The target was the endoribonuclease YbeY from Eubacteriales, a member of a bacterial enzyme family involved in ribosomal RNA maturation. Its site consisted of several exposed strands, bordered by a helix bearing a tyrosine and by a long loop of mixed acidic and hydrophobic character.

Target sequence: MKHAIYFQNRQKVVSITPAIRALVRRAVAETLREEAFPHPAEISVSFVDSEEIHALNLSYRGKDKPTDVLSFPMAREEEAGDIDPGNGAVLLGDIVICAEKAISQAQEYGHSPEREFAFLAVHSTLHLLGYDHESAAEDEVYMNQTQEKILTKIGATRT

Starting minibinder, 88 residues: MKHSYRLTIDLMGKKMTFDVKNEEDKKKVIKIVKEIIKTYSEDSEKNRIKRSALLYFIKAVREVGDGEGNKTLFSPDGDAKIIIERLD

In silico complex, binder last:
Amino acid sequence: MKHAIYFQNRQKVVSITPAIRALVRRAVAETLREEAFPHPAEISVSFVDSEEIHALNLSYRGKDKPTDVLSFPMAREEEAGDIDPGNGAVLLGDIVICAEKAISQAQEYGHSPEREFAFLAVHSTLHLLGYDHESAAEDEVYMNQTQEKILTKIGATRT
Amino acid sequence: MKHSYRLTIDLMGKKMTFDVKNEEDKKKVIKIVKEIIKTYSEDSEKNRIKRSALLYFIKAVREVGDGEGNKTLFSPDGDAKIIIERLD
């Protein structure tokens, strides 16, 4: 099964290296495999600055502040209008990562930048799949365990 | 639905506007937008972005009337703006 994972880099504050993109692609793909998503999926990953993610957080969530990542779930699997006719994949949604915040969080937690970007990608993909750690405690435990499993499998280990 | 709404998508400077007052209108608009999506079916980055934005617009049409008042949304890739206006 081949998923359609697309990247956009819309900021110039942080270098988004080929290594970061490759690891994020692997993180998204491995999350979908681990969760046995039953269709080819389309996911877009955008790297943005603090100003842009602030605007998105305000317009979509009503929160007037920047954040590290936003997930925009799209698909309800049962609705025919969720198929992208250009590639036949289910539009699962968009992941928007604040590149500056990922760097500062990597420094704060003692991780490589690559690991932090991959973590945000795994975390966000689980949200696109319907997990919500804020409203279901069992989701929090599952998400934490699954995130570490996936990051280990793709070689994005802690220090 | 309690109110009538106007939904506009500004897709890279091209605007499309639809008024919906009931579920029948939503179905008609969704059908029209699905046909527009098919005109961008070639596999290119520009077309993928247009298709994705239009699919988010379909989601907005499905959901209008579940919330209150006017709002503006940007597509997550930043290339489209979706404007929802309550008419009454």

All structures and outcomes described here were computed by a predictive model, and real binding may differ.

In the starting model, the binder's second helix supplied much of the interface. Its R48 and Y56 lay against the target's strands, while its R51 and R62 formed salt bridges with target D84 and D82 in the long loop. The first helix rested on that loop too, and a binder loop including residues 73 to 77 reached target Y60 and R10. This design served as the current lead at the outset.

The first design was L55M+G78Y. Binder L55, in the second helix, had packed against target L91, and G78, in the binder's loop, had only grazed target R10. The variant's predicted affinity for the target increased, and it became the current lead. M55 kept target L91 and added D82 and D84, Y78 lay against target E52 and L56, and binder S75 gained a backbone hydrogen bond to target Y60. The longer, flexible methionine may have followed the target's loop more closely, but the tyrosine also added surface, so neither could be given the credit alone.

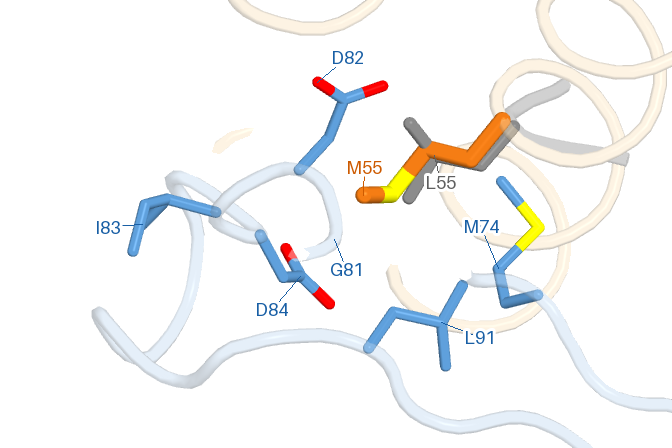
L55M beside target M74, D82, D84 and L91, with the old side chain in gray, the new one in orange and the target's residues in blue. Each close-up shows one of several predicted models, with close polar atoms joined by dashes; a bond that most other predictions lack is treated as absent in the text.

R51N replaced the second-helix arginine that lay along target D84, P85 and G86 and paired with the D84 carboxylate. Versus the current lead, this variant was predicted to be a much weaker binder. It could not be placed reliably on the target, so there were no new contacts to read. Asparagine is short and neutral, and presumably supplied neither the reach nor the charge that suited this acidic loop.

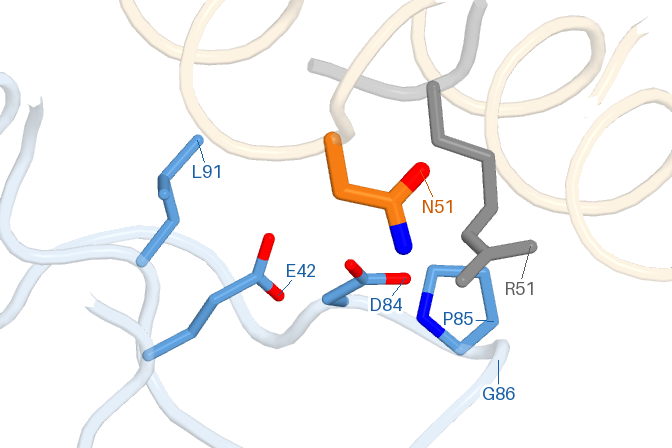
R51N laid onto the earlier design's pose, near target D84, P85 and G86.

F74D put a carboxylate in the binder's loop, where the phenylalanine had made a backbone hydrogen bond to target Y60. With F74D in place, the binder fell far below the current lead in the prediction, and its position on the target became uncertain. A backbone bond does not require a particular side chain, so that contact did not explain the loss. The ring may have helped to hold the loop in shape.

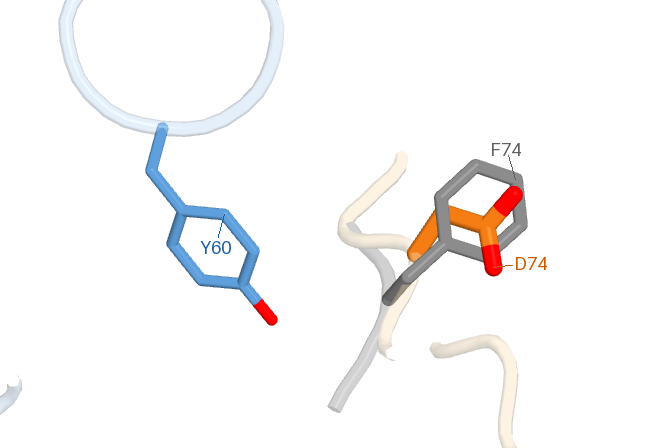
F74D superimposed on the earlier design's pose, beside target Y60.

F74M exchanged the same phenylalanine, with its backbone bond to target Y60, for a flexible hydrophobic residue. Computed affinity decreased sharply, again without a dependable model of the complex. Since methionine and aspartate both fared badly, hydrophobicity alone seemed insufficient, and the flat, rigid shape of the ring was probably what counted.

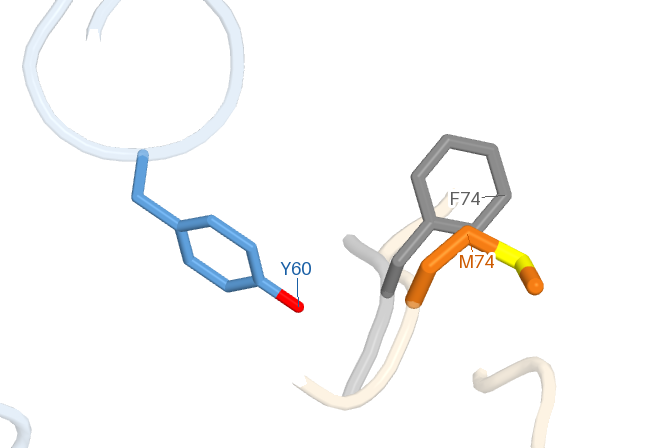
F74M next to target Y60.

K59R altered a second-helix lysine that rested on target M74. Against the current lead, the variant was expected to bind far more weakly. No trustworthy arrangement of the two chains emerged. The positive charge was retained, so the difficulty may have been fitting a broad guanidinium group where a slender lysine had lain.

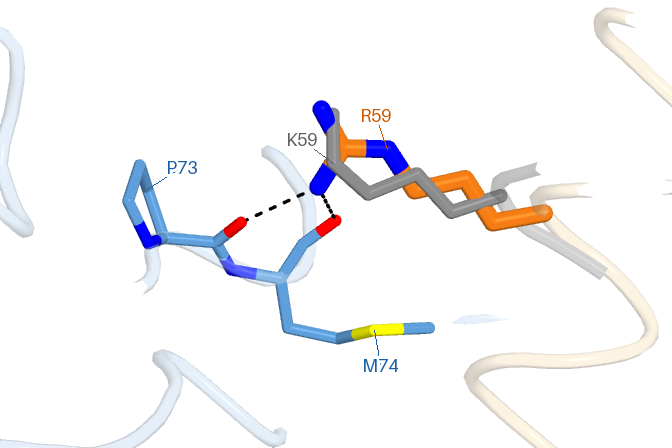
K59R alongside target P73 and M74.

I49N+M55Y changed two positions in the second helix. I49 had just brushed target Q8, while M55 had packed against target D82, D84 and L91. With both in place, the binder underperformed the current lead in the model. N49 formed a hydrogen bond to target Q8, and Y55 contacted target M74, D82 and L91 and bonded to the backbone of I83, but binder K59 lost its contact with target M74. The tyrosine may have crowded the lysine aside, or the asparagine may have destabilized the helix. In either case, added hydrogen bonds did not make a better design.

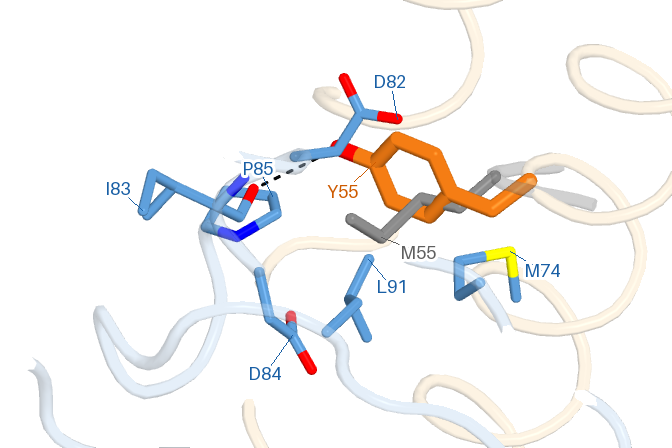
M55Y among target M74, D82, I83 and L91.

R48H+Y56L involved two residues facing the target's strands. Binder R48 had lain against target Y6 and hydrogen-bonded to S44. Binder Y56 had packed against target F72, M74 and D94, with hydrogen bonds to the backbones of F72 and D94 and to the D94 side chain. Predicted affinity dropped steeply, and the binder found no well-defined position. Both new residues are shorter, and a leucine side chain cannot form hydrogen bonds, so either could have removed an anchor.

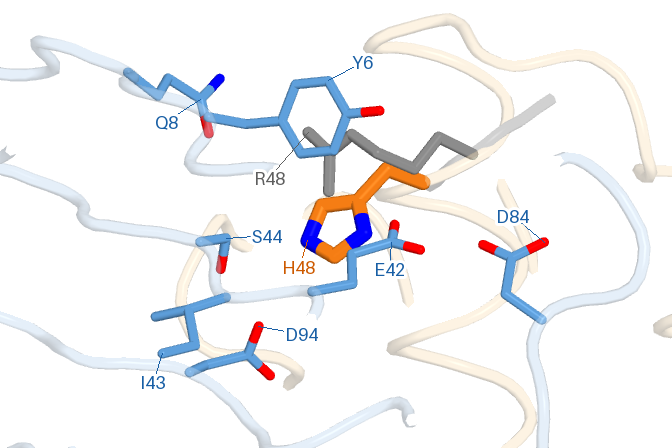
R48H with target Y6, E42 and S44 nearby.

In D43A+Y56F, one replacement fell on a binder loop aspartate with no persistent target contact. The other removed the hydroxyl from the tyrosine bonded to target F72 and D94. Compared with the current lead, this was a much weaker binder by prediction, and its contacts could not be assigned. Losing the hydroxyl's hydrogen bonds was a plausible cause, but the pair did not separate that from the loop change.

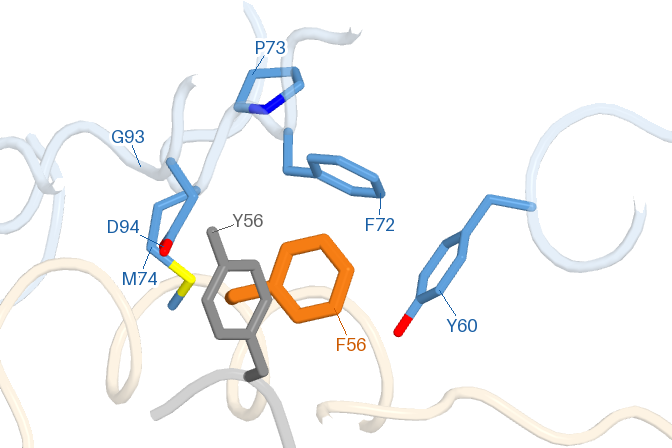
Y56F laid onto the earlier design's pose, among target F72, M74 and D94.

Y56N changed that tyrosine alone, in its seat among target F72, M74 and D94. Carrying Y56N, the binder was computed to trail the current lead by a wide margin. The complex was too uncertain to interpret. Asparagine can form hydrogen bonds, but it was probably too short to reach the same partners or to fill the space left by the ring.

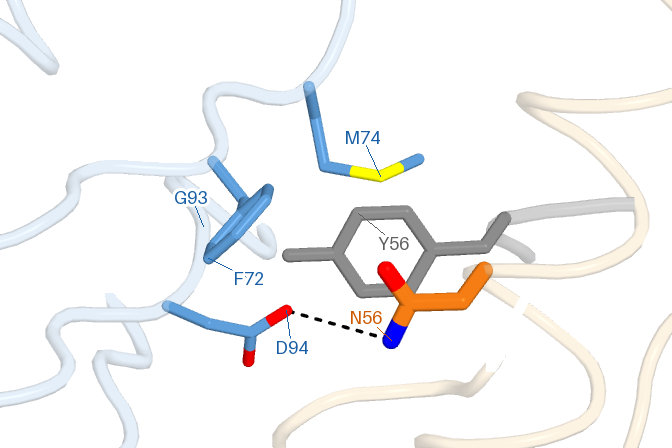
Y56N facing target F72, M74, G93 and D94.

I37W+P76R introduced two large side chains. I37, in the binder's first helix, had packed against target P85, while P76, in its loop, had touched target F72 and D94 and made a backbone hydrogen bond to R10. Modelled affinity decreased greatly, and no reliable binding geometry was found. Tryptophan may have been too bulky, or arginine may have loosened the loop and brought a like charge near target R10.

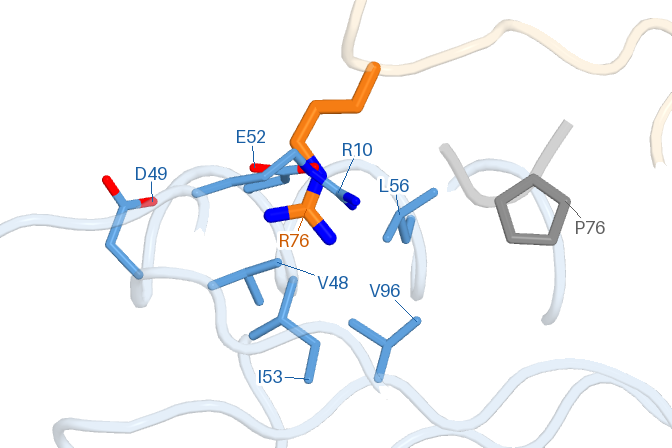
P76R overlaid on the earlier design's pose, near target R10, D49, E52 and L56.

D77N neutralized a binder loop residue that, in the current lead, only skimmed target Q8 and R10. Versus that lead, the variant was predicted to be about as good a binder, and it was not carried forward. N77 made the same glancing contacts, suggesting that the charge contributed little despite the nearby arginine.

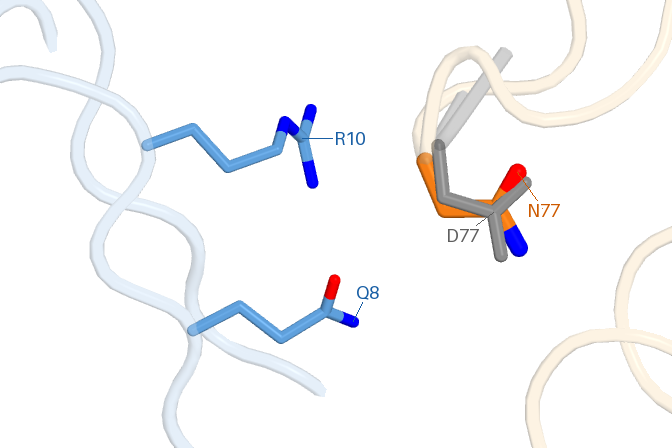
D77N beside target Q8 and R10.

D43A was then made by itself, at the loop aspartate that had no lasting contact with the target. With this replacement, the binder greatly underperformed the current lead in the prediction and could not be positioned with confidence. Interface contacts offered no explanation. Aspartates just ahead of a helix often stabilize its first turn, and this one may have done so for the second helix. Since D43A was so damaging alone, the loss with D43A+Y56F could not be taken as evidence about the tyrosine's hydroxyl.

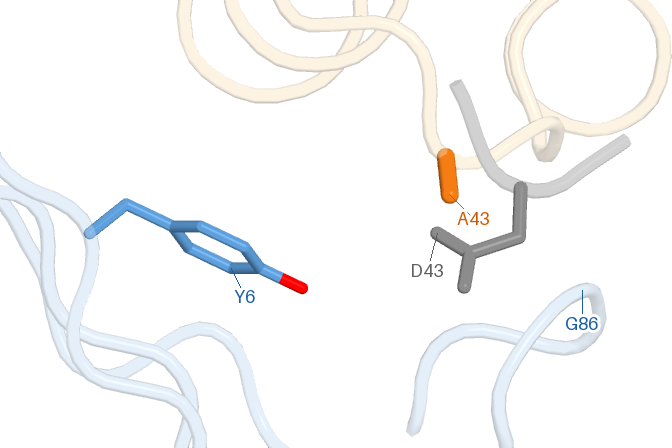
D43A shown with target Y6 and G86.

D43N kept the size of that same non-contacting residue while removing its charge. Expected affinity fell sharply, and the binder's placement was again unresolved. Taken with the alanine result, this pointed to the carboxylate itself, perhaps acting within the binder.

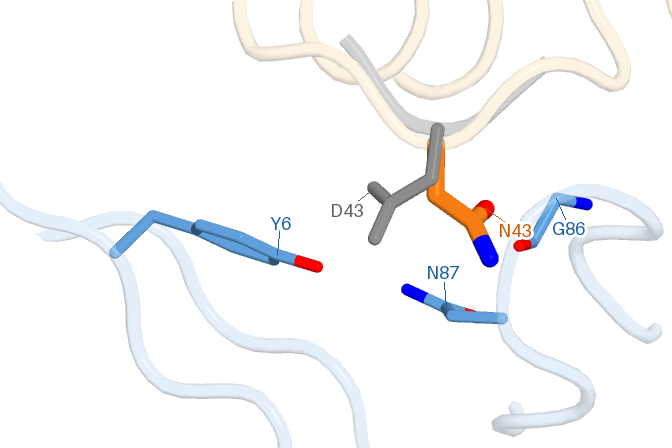
D43N laid onto the earlier design's pose, with target Y6, G86 and N87.

L73A shortened a leucine in the binder's loop that had packed against target Y60. Relative to the current lead, the variant was predicted to be a far stronger binder, and it took over as the lead. A73 now made a backbone hydrogen bond to target Y60, while binder F74 and S75 lost theirs. F74 instead packed against target Y60, F72 and D94, and binder Y56 gave up its packing on target F72. Removing the leucine's bulk apparently let the loop settle differently and bring the neighboring ring into the interface.

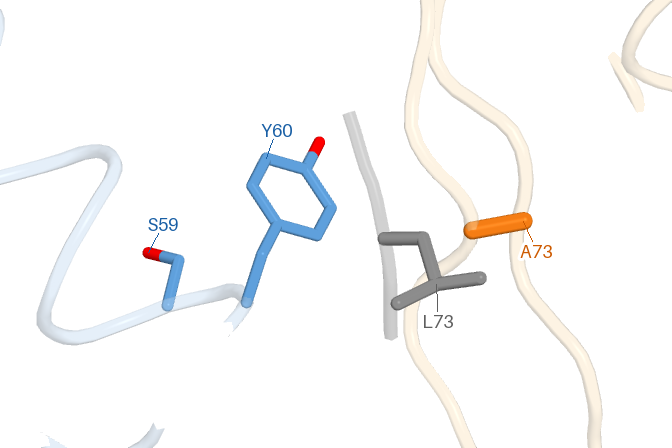
L73A next to target S59 and Y60.

Y78P replaced the binder loop tyrosine, which by then lay against target R10, E52 and L56. With Y78P in place, the binder outperformed the current lead in the model, and the replacement was kept. P78 retained only the contact with target R10, so the gain was not explained by added contacts. Proline restricts the backbone and may have held the loop nearer its bound shape.

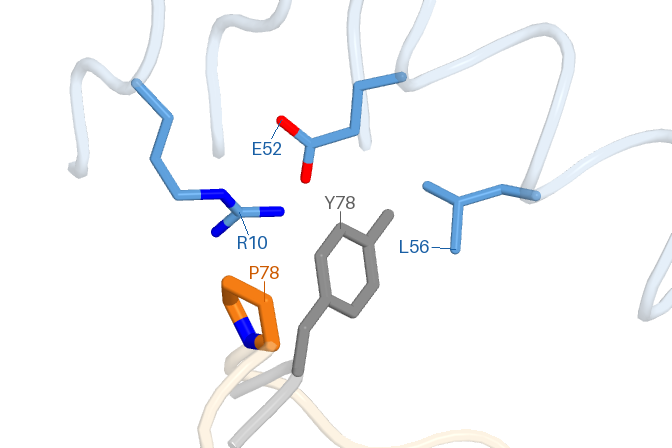
Y78P near target R10, E52 and L56.

I49L+P76Y changed a second-helix isoleucine that now packed against target Q8, and a loop proline that now only lightly touched target Q8, R10 and D94. The variant's predicted affinity decreased by a large margin. L49 scarcely reached target Q8, whereas Y76 hydrogen-bonded to it and packed against target D94. Loss of the proline's rigidity or of the isoleucine's packing may have outweighed these additions, but the two effects could not be separated.

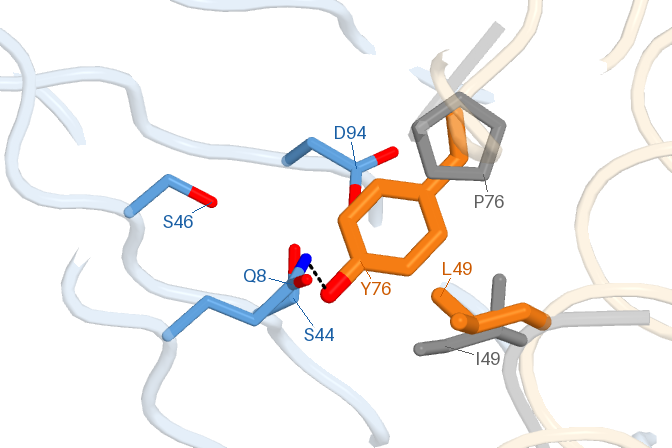
I49L+P76Y with target Q8, S44, S46 and D94.

A73G removed the methyl group from the binder loop residue that made a backbone hydrogen bond to target Y60. Versus the current lead, it was expected to be a roughly equal binder, and alanine was retained. G73 made the same bond. This fitted the idea that the position needed a small residue, with the methyl group itself adding little.

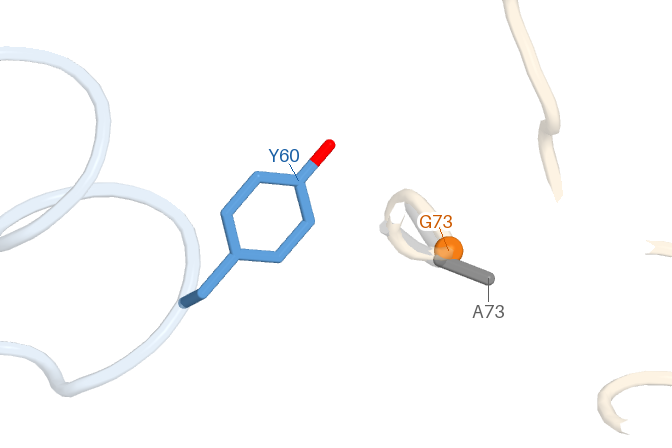
A73G beside target Y60.

The best design overall was L55M+L73A+G78P relative to the start. It was predicted to bind far better than the starting design, and its interface was modelled with confidence.

Final sequence: MKHSYRLTIDLMGKKMTFDVKNEEDKKKVIKIVKEIIKTYSEDSEKNRIKRSALMYFIKAVREVGDGEGNKTAFSPDPDAKIIIERLD

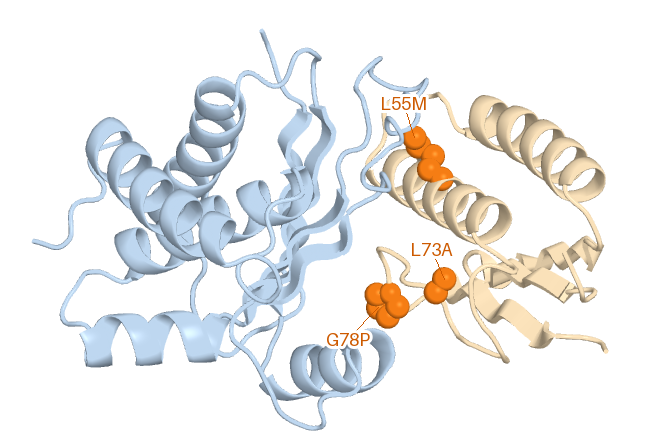
The whole final complex, with the target in pale blue, the binder in pale orange and the side chains that differ from the start as orange spheres.

The predictions favored a binder whose second helix carried the interface. They favored arginine at 51 to pair with target D84, lysine at 59 against target M74, and tyrosine at 56 to reach target D94 and the backbone of F72. A flexible methionine at 55 suited the surface around target D82 and L91, although it was never tested alone. Binder I37 and I49 packed against target P85 and Q8, and binder R48 and R62 paired with target E42 and D82, but their individual contributions were not isolated.

In the binder's loop facing target Y60, the predictions favored a small residue at 73, phenylalanine at 74 and proline at 78, with either aspartate or asparagine at 77. They argued against short polar residues at 51 or 56, arginine at 59, leucine's bulk at 73, and giving up the ring at 74. Large replacements for binder P76 also looked unfavorable, though they appeared only in pairs. Binder D43 was best left as aspartate, even though it made no steady contact with the target.